# Mutations in a minibinder for a Comamonas peptide-binding protein

The target was a peptide-binding protein from Comamonas, possibly a single domain of it.

Target sequence: MGVLWKAVAVLGLALGAAQAQAEFVSIAGKSVNVRQGPSTQHDVSWELSKGYPMKVTQKRGNWLKVRDFEGELGWVYRPLTGKQAHHIVKAPKANMRTGPGTQYKKVASFEQYDLLKTLDKKNGWVKGQASNGKTGWISKKLLWGW

Starting minibinder sequence: MDERVKEFVANNATAEQLESILSRKPGRPPSFIRDMDDPDEKHRAYVALVEGSNSPSLSRALAEALDEEAQ

Predicted starting complex, target first:
Amino acid sequence: MGVLWKAVAVLGLALGAAQAQAEFVSIAGKSVNVRQGPSTQHDVSWELSKGYPMKVTQKRGNWLKVRDFEGELGWVYRPLTGKQAHHIVKAPKANMRTGPGTQYKKVASFEQYDLLKTLDKKNGWVKGQASNGKTGWISKKLLWGW
Amino acid sequence: MDERVKEFVANNATAEQLESILSRKPGRPPSFIRDMDDPDEKHRAYVALVEGSNSPSLSRALAEALDEEAQ
């Protein structure tokens, strides 16, 4: 004769939704080749400046396949990239302001392809630092990056 | 790529035109082509770059350039 015990152990794994968070990198070298394939034997199609933000779409060894805000694809050597967050101006023009809102005074104007180091984000605004060191707030809708 | 654009690149575009169109996006064309001395070699290199590319920004720039000529 035996007593039967039913113990139900519910092991709840809270698998958070696998957010396909786009992995961003920025160019860390002064002038970095973008190649048509994942080695130095592939032709260079494009040259990028320090701070240029890109999404990683594929990895092969020390090579990253990357895509920019206009859909330009290519391969970059991973050690020439970094994790310092940047934005690029995607709009034809973007105003920089003293604060995060259109009520704040304009202090600079930028053109498409201008690069900004990301310093802060607030309520649809990005605080960035331009190459000349100037800082301020730009509407996020005019920018691309992280 | 638009059939008009393909014909332009293959048959009608000069190296100077392709360089100008490519240059509408910073960092293009790559310096090794830009610095070629032989215009025929440079032209072939630009054509190869354009034809081997899967670039939406380049396709748009080529189409815009053709539309500007039609005006």

Every structure and every effect on binding described here was computationally predicted, not measured.

## 1. Pro26 to Asn

The first variant changed Pro26 to Asn in a binder loop. The proline had rested against target Tyr113 and formed a backbone hydrogen bond to target Trp46.

Predicted affinity rose, and the variant became the reference, the design on which further mutations were made and judged. The binder shifted its pose. Asn26 paired backbone to backbone with target Ser49, also hydrogen-bonded to that serine and to the backbone of target Tyr113, and lay against target Leu115. Binder Lys25 exchanged its salt bridges with target Asp68 and Glu70 for one with Glu111. Unlike proline, asparagine has a backbone NH and a polar side chain, which probably let the loop settle against the target's strands.

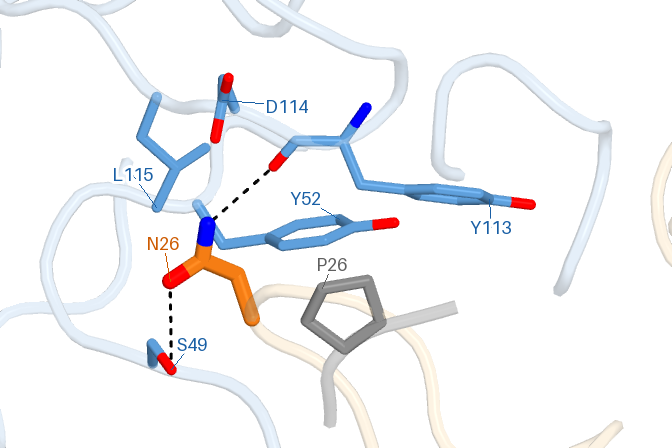
Binder Pro26 (gray) to Asn (orange), with target Ser49, Tyr113 and Leu115 in blue and the old binder laid onto the new pose. These views use one predicted model apiece and draw its polar contacts as dashes; the text goes by what most predictions agree on, which may be fewer bonds.

## 2. Asn26 to Phe

Binder Asn26, with its hydrogen bonds to target Ser49 and Tyr113, was mutated to Phe.

Predicted affinity fell sharply, and the reference was kept. The binder could no longer be placed with confidence. A phenyl ring cannot reproduce the amide's hydrogen bonds and may have been too bulky for the site.

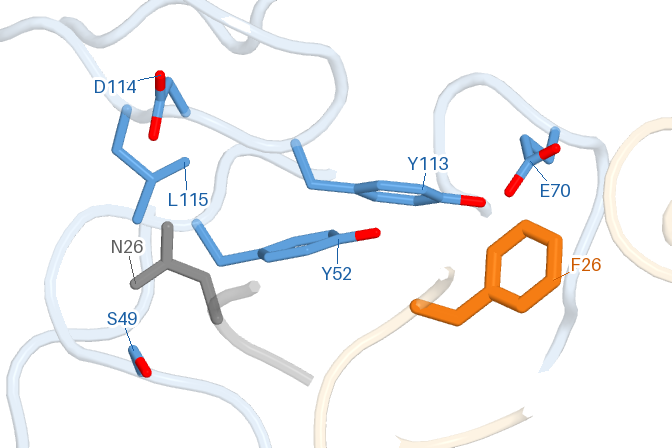
Asn26 to Phe, with target Ser49, Tyr52, Tyr113 and Leu115.

## 3. Lys25 to Asn

This variant changed binder Lys25 to Asn. The lysine had lain along target Tyr113 and formed salt bridges with target Glu111 and Asp114.

The modelled interface deteriorated greatly, so the mutation was dropped. No reliable pose emerged. A short, neutral side chain presumably lacked both the reach and the charge to engage this acidic patch.

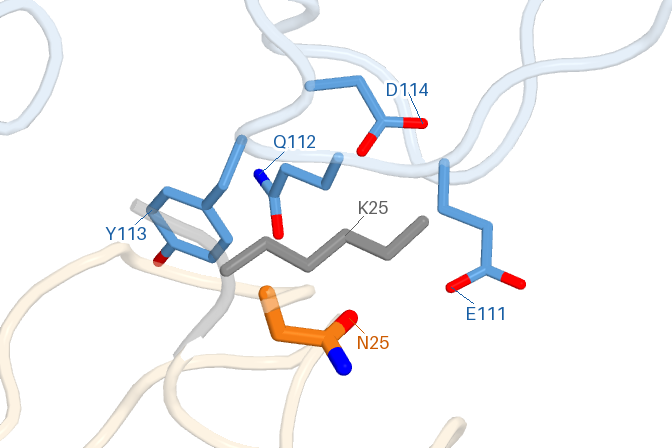
Lys25 to Asn, with target Glu111, Tyr113 and Asp114.

## 4. Leu22 to Met

Leu22, in the binder's second helix, sat against target Trp46 and was changed to Met.

Predicted affinity was lower, and leucine stayed. Met22 still touched the tryptophan, but binder Asn54 lost hydrogen bonds to target Gly71 and Glu72, and binder Ser57 lost its backbone bond to target Glu70. The more flexible methionine may have seated the helix less firmly, although the local contact did not explain these distant losses.

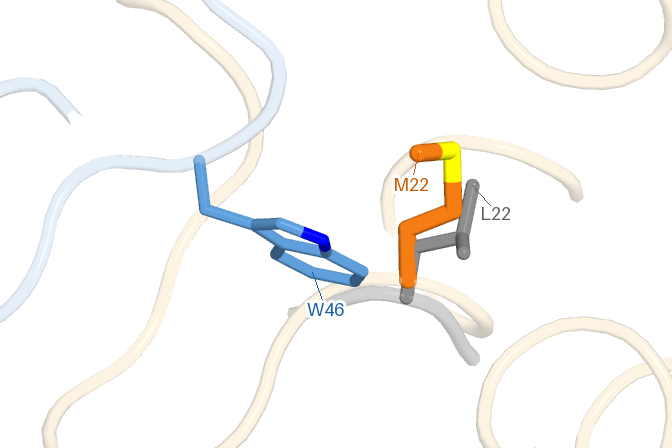
Leu22 to Met, with target Trp46.

## 5. Pro30 to Lys and Ser53 to Arg

Two binder loop residues changed together: Pro30 to Lys and Ser53 to Arg. The proline had nestled against target Val44 and Ser45, while the serine had hydrogen-bonded to target Glu72.

Predicted affinity dropped steeply, and neither mutation was kept. The binder's position became uncertain. Long, charged side chains may have fitted poorly where compact ones had been, even with a glutamate nearby, but their separate effects were unknown.

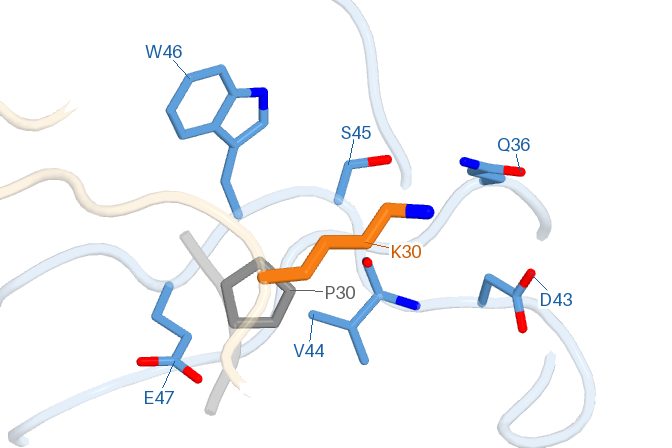
Pro30 to Lys, with target Val44, Ser45 and Trp46.

## 6. Arg24 to Leu and Ser55 to Gln

The binder mutations here were Arg24 to Leu and Ser55 to Gln. The arginine had formed a salt bridge with target Glu70 and a hydrogen bond with target Tyr113. The serine had hydrogen-bonded to Glu70 and, through its backbone, to target Glu72.

The pair gave much lower predicted affinity and was discarded. Leu24 touched only Tyr113, and Gln55 merely rested on Glu72. Binder Asn54 and Ser57 also lost hydrogen bonds, to target Gly71 and Gln112 respectively. Removing a charge beside Glu70 or crowding position 55 could each have been responsible.

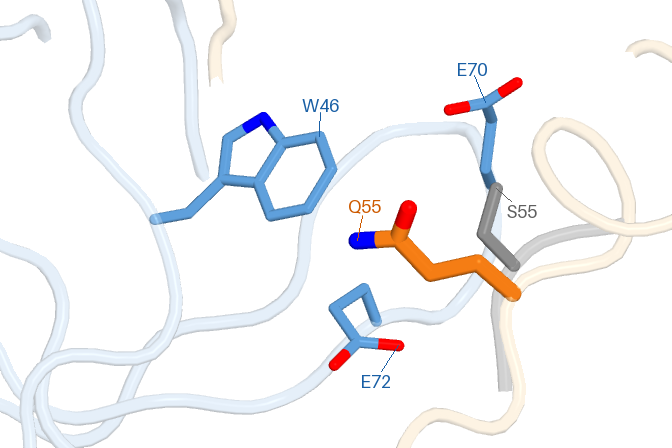
Ser55 to Gln, with target Trp46, Glu70 and Glu72.

## 7. Pro29 to Met

Binder Pro29, a loop residue that only grazed target Ser45, Trp46 and Glu47, was mutated to Met.

A large fall in predicted affinity left the reference unchanged. The variant had no dependable binding pose. So little direct contact could hardly account for this, and the proline's rigid ring more likely held the loop in shape for its neighbors.

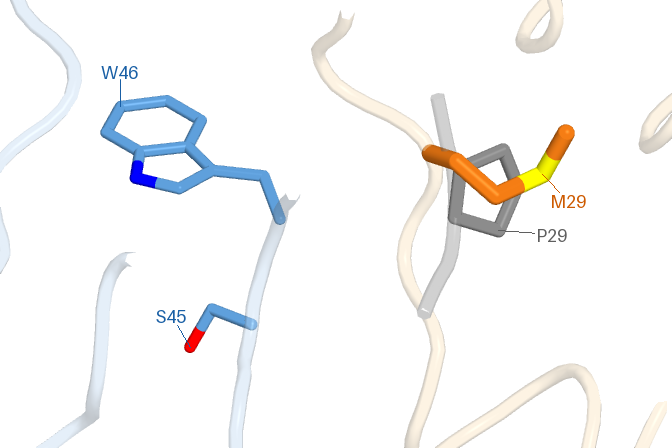
Pro29 to Met, with target Ser45 and Trp46.

## 8. Lys25 to Ala and Ser55 to Thr

This variant combined binder Lys25 to Ala with Ser55 to Thr. The lysine had paired with target Glu111 and Asp114, and the serine had bonded to target Glu70 and Glu72.

The modelled interface deteriorated severely, and both mutations were set aside. The complex could not be modelled with confidence. Losing the lysine may have been enough, as in variant 3, though threonine's extra methyl group could also have interfered.

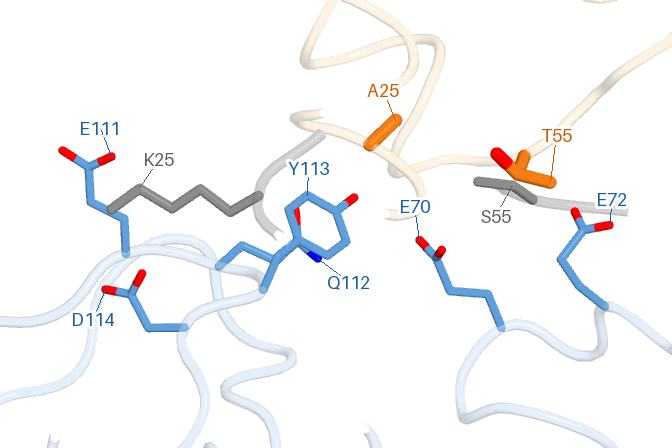
Lys25 to Ala and Ser55 to Thr, with target Glu70, Glu72, Glu111 and Asp114.

## 9. Pro30 to Phe

Binder Pro30, which lay against target Val44 and Ser45, was changed on its own to Phe.

Predicted affinity was far lower, so proline remained. No convincing pose was found. Since variant 5, with lysine here, had fared similarly, the position seemed to need proline's compact shape and fixed backbone more than additional hydrophobic surface.

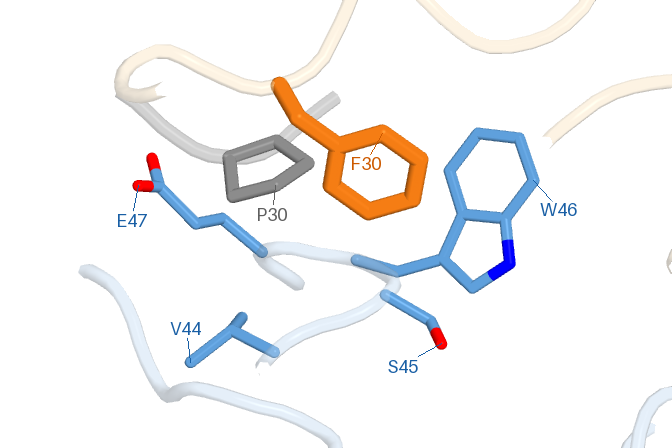
Pro30 to Phe, with target Val44, Ser45, Trp46 and Glu47.

## 10. Arg24 to Ile

Binder Arg24, in contact with target Glu70 and Tyr113, was mutated to Ile.

Predicted affinity fell a long way, and the arginine was retained. The binder's placement was unreliable. Like leucine in variant 6, isoleucine is a shorter, uncharged hydrocarbon, which suggested that arginine's length or polar tip mattered on this acidic surface.

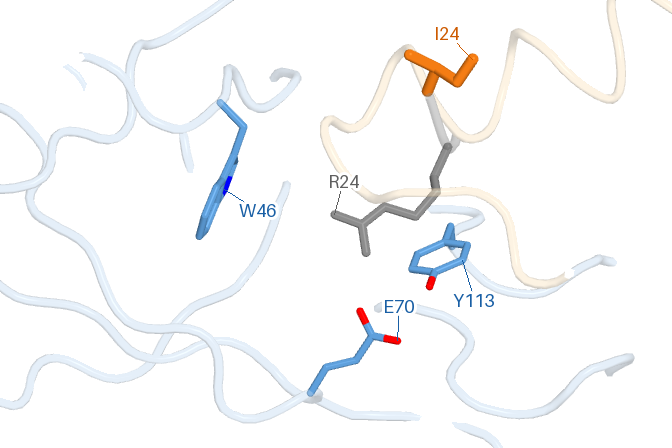
Arg24 to Ile, with target Trp46, Glu70 and Tyr113.

## 11. Arg34 to Tyr

In the binder's third helix, Arg34 formed a salt bridge with target Glu47. The mutation was Arg34 to Tyr.

The modelled interface deteriorated markedly, and the reference stood. Tyr34 made no lasting contact with the target. Binder Leu58 took over from Leu22 against target Trp46, and hydrogen bonds around target Glu72 were rearranged. The lost charge pair had probably helped hold the binder in position.

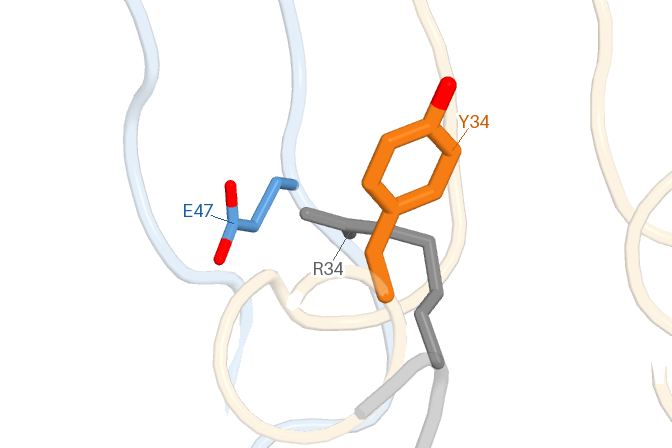
Arg34 to Tyr, with target Glu47.

## 12. Asn26 to Gln

Changing binder Asn26 to Gln lengthened by one methylene the side chain that lay by target Ser49, Tyr113 and Leu115.

Predicted affinity was much lower, and asparagine stayed. Yet Gln26 preserved the local hydrogen bonds and even reached target Tyr52. Farther away, binder Ser53 and Asn54 lost bonds to target Glu72, while binder Ser55 gained one. The longer side chain may have nudged the binder out of register, but the contacts alone did not explain so large a loss.

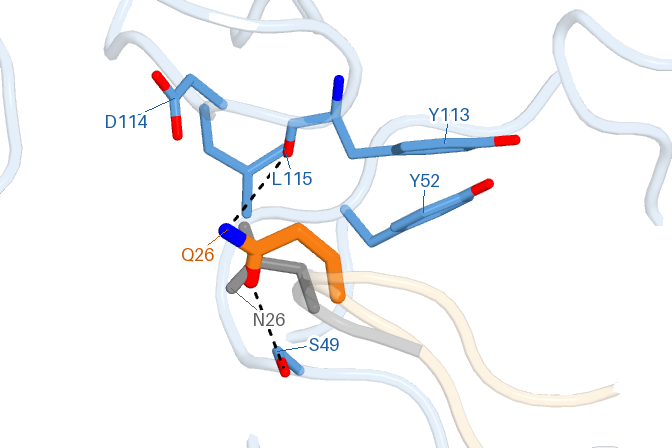
Asn26 to Gln, with target Ser49, Tyr52, Tyr113 and Leu115.

## 13. Gly52 to Leu and Ser55 to Ala

This variant paired binder Gly52 to Leu with Ser55 to Ala. The glycine, in the fourth helix, had scarcely reached target Glu72. The serine had hydrogen-bonded to target Glu70 and, through its backbone, to Glu72.

Predicted affinity was higher, and the double mutant became the new reference. Leu52 leaned on target Gln36. Ala55 gave up the hydrogen bond to Glu70 but fitted against both glutamates and kept the backbone bond to Glu72. Binder Ser57 switched a hydrogen bond from target Gln112 to Tyr113. Leucine may have added contact and steadied the helix, while alanine was small enough to allow a close approach. Neither mutation could be credited alone.

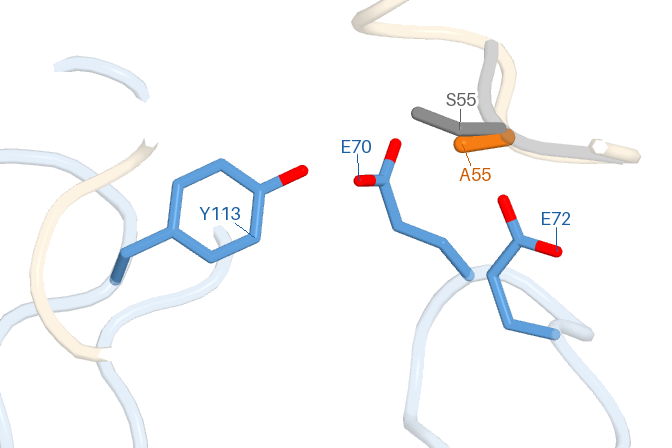
Ser55 to Ala, with target Glu70, Glu72 and Tyr113.

## 14. Arg28 to His and Ser57 to Glu

Binder Arg28 was changed to His, and Ser57 to Glu. The arginine had held target Glu47 by backbone pairing and a salt bridge. The serine, in the fifth helix, had hydrogen-bonded to target Glu70 and Tyr113.

Predicted affinity fell heavily, and neither mutation was carried forward. His28 kept the backbone pairing but not the salt bridge. Glu57 touched Glu70 without the serine's hydrogen bonds, and binder Pro56 lost contact with that glutamate. Both mutations made the binder less positive beside an acidic residue, so either could have contributed.

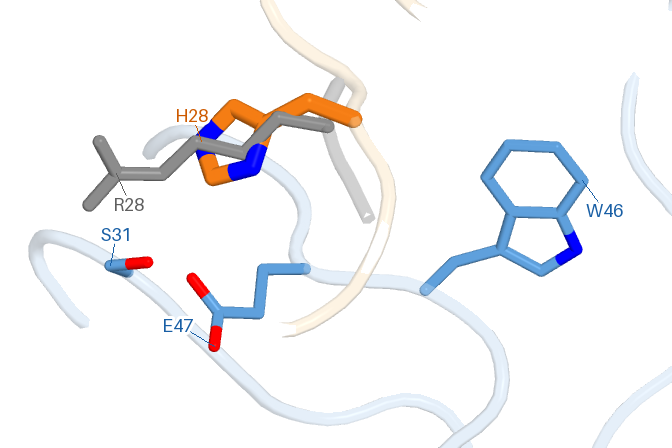
Arg28 to His, with target Ser31, Trp46 and Glu47.

## 15. Asn26 to Gln with Leu52 and Ala55 present

Binder Asn26 to Gln was tried again on the updated reference, where the asparagine still bonded to target Ser49 and Tyr113.

Once more predicted affinity was far lower, and the mutation was dropped. This time the pose itself was in doubt. The result in both backgrounds suggested that the site needed its amide at asparagine's shorter reach.

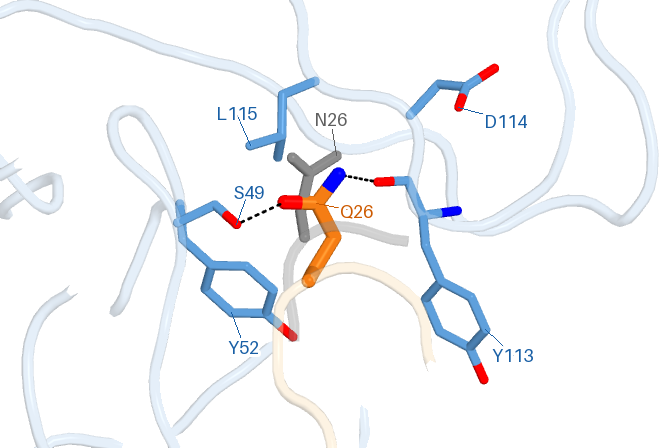
Asn26 to Gln, with target Ser49, Tyr113, Asp114 and Leu115.

## 16. Ser31 to Asn

Binder Ser31, in the third helix, made a backbone hydrogen bond to target Glu47 and was mutated to Asn.

The modelled interface deteriorated sharply, so serine was kept. No trustworthy pose remained. Asparagine could in principle have made the same backbone bond, so its greater size or an altered local conformation was the likelier cause.

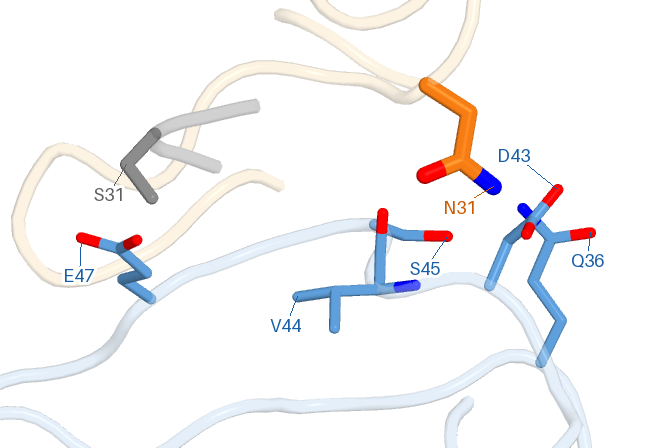
Binder Ser31 to Asn, with target Val44, Ser45 and Glu47.

## 17. Asn26 to Arg and Ala55 to Ser

The binder mutations were Asn26 to Arg and Ala55 to Ser. The asparagine had bonded to target Ser49 and Tyr113, and the alanine had sat against target Glu70 and Glu72.

Predicted affinity dropped greatly, leaving the reference in place. The binder had no well-defined position. Serine had been tolerated at position 55 earlier, whereas larger residues at position 26 had consistently fared poorly. Arginine was therefore the stronger suspect, though it was not tested alone.

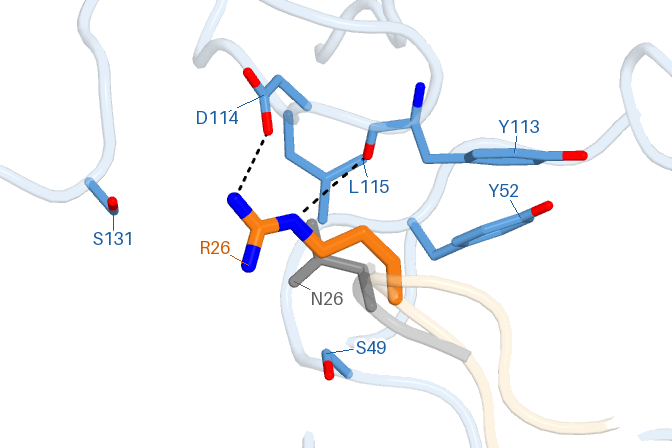
Asn26 to Arg, with target Ser49, Tyr113, Asp114 and Leu115.

## 18. Leu22 to Tyr and Ser53 to His

This variant changed binder Leu22 to Tyr and Ser53 to His. The leucine had touched target Trp46, and the serine had hydrogen-bonded to target Glu72.

With both rings introduced, predicted affinity was much lower, and neither was adopted. The model gave no secure pose. Either could have crowded the interface, in keeping with variants 4 and 5, but their effects could not be separated.

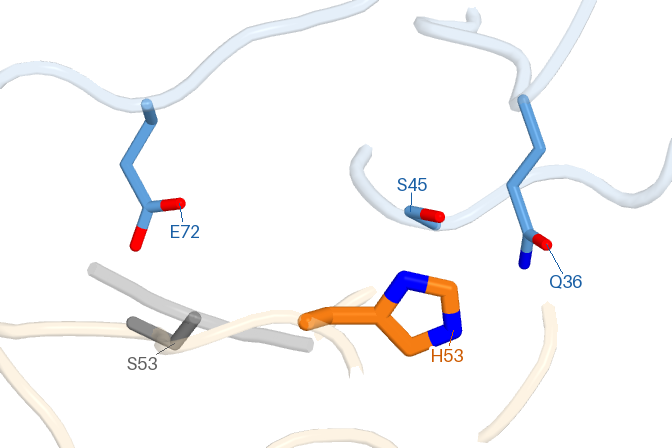
Ser53 to His, with target Gln36, Ser45 and Glu72.

## The best design and what the target favored

Variant 13 was the best overall, carrying Pro26 to Asn, Gly52 to Leu and Ser55 to Ala. Its interface was modelled with confidence, and its predicted affinity was far higher than that of the starting design.

Final sequence: MDERVKEFVANNATAEQLESILSRKNGRPPSFIRDMDDPDEKHRAYVALVELSNAPSLSRALAEALDEEAQ

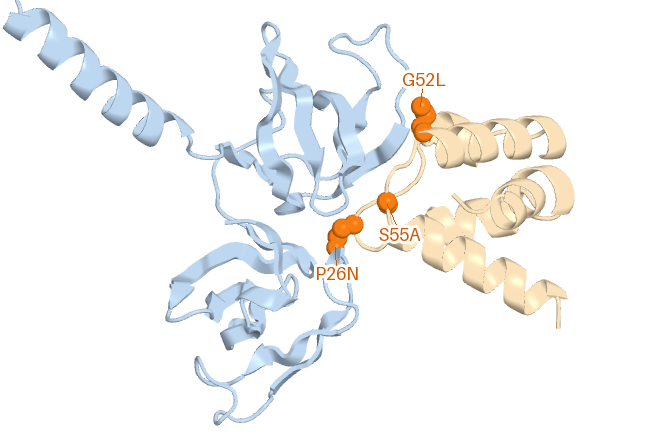
The final complex, with the target pale blue, the binder pale orange and the side chains that differ from the start as orange spheres.

The predictions favored a precisely shaped binder loop lying along the target's strands, with backbone pairing from Asn26 to target Ser49 and from Arg28 to target Glu47. Position 26 called for a short amide. Binder Pro29 appeared to shape the loop, Pro30 fitted target Val44 and Ser45, and a small serine suited position 31.

Long, basic side chains were favored at binder Lys25, facing target Glu111 and Asp114, and at Arg34, facing target Glu47. Binder Arg28 also formed a salt bridge with Glu47, though it was never changed alone. Arginine was preferred at position 24 too, even though it only rested on target Tyr113 in the final model.

Leucine suited binder position 22 against target Trp46. The favored arrangement also placed binder Leu52 by target Gln36 and small residues, Ser53, Ala55 and Ser57, beside target Glu70 and Glu72, although the evidence for these came from paired mutations.

The predictions argued against removing the basic residues, replacing Pro29 or Pro30, enlarging positions 26 or 31, and, less certainly, adding bulk or negative charge beside target Glu70 and Glu72.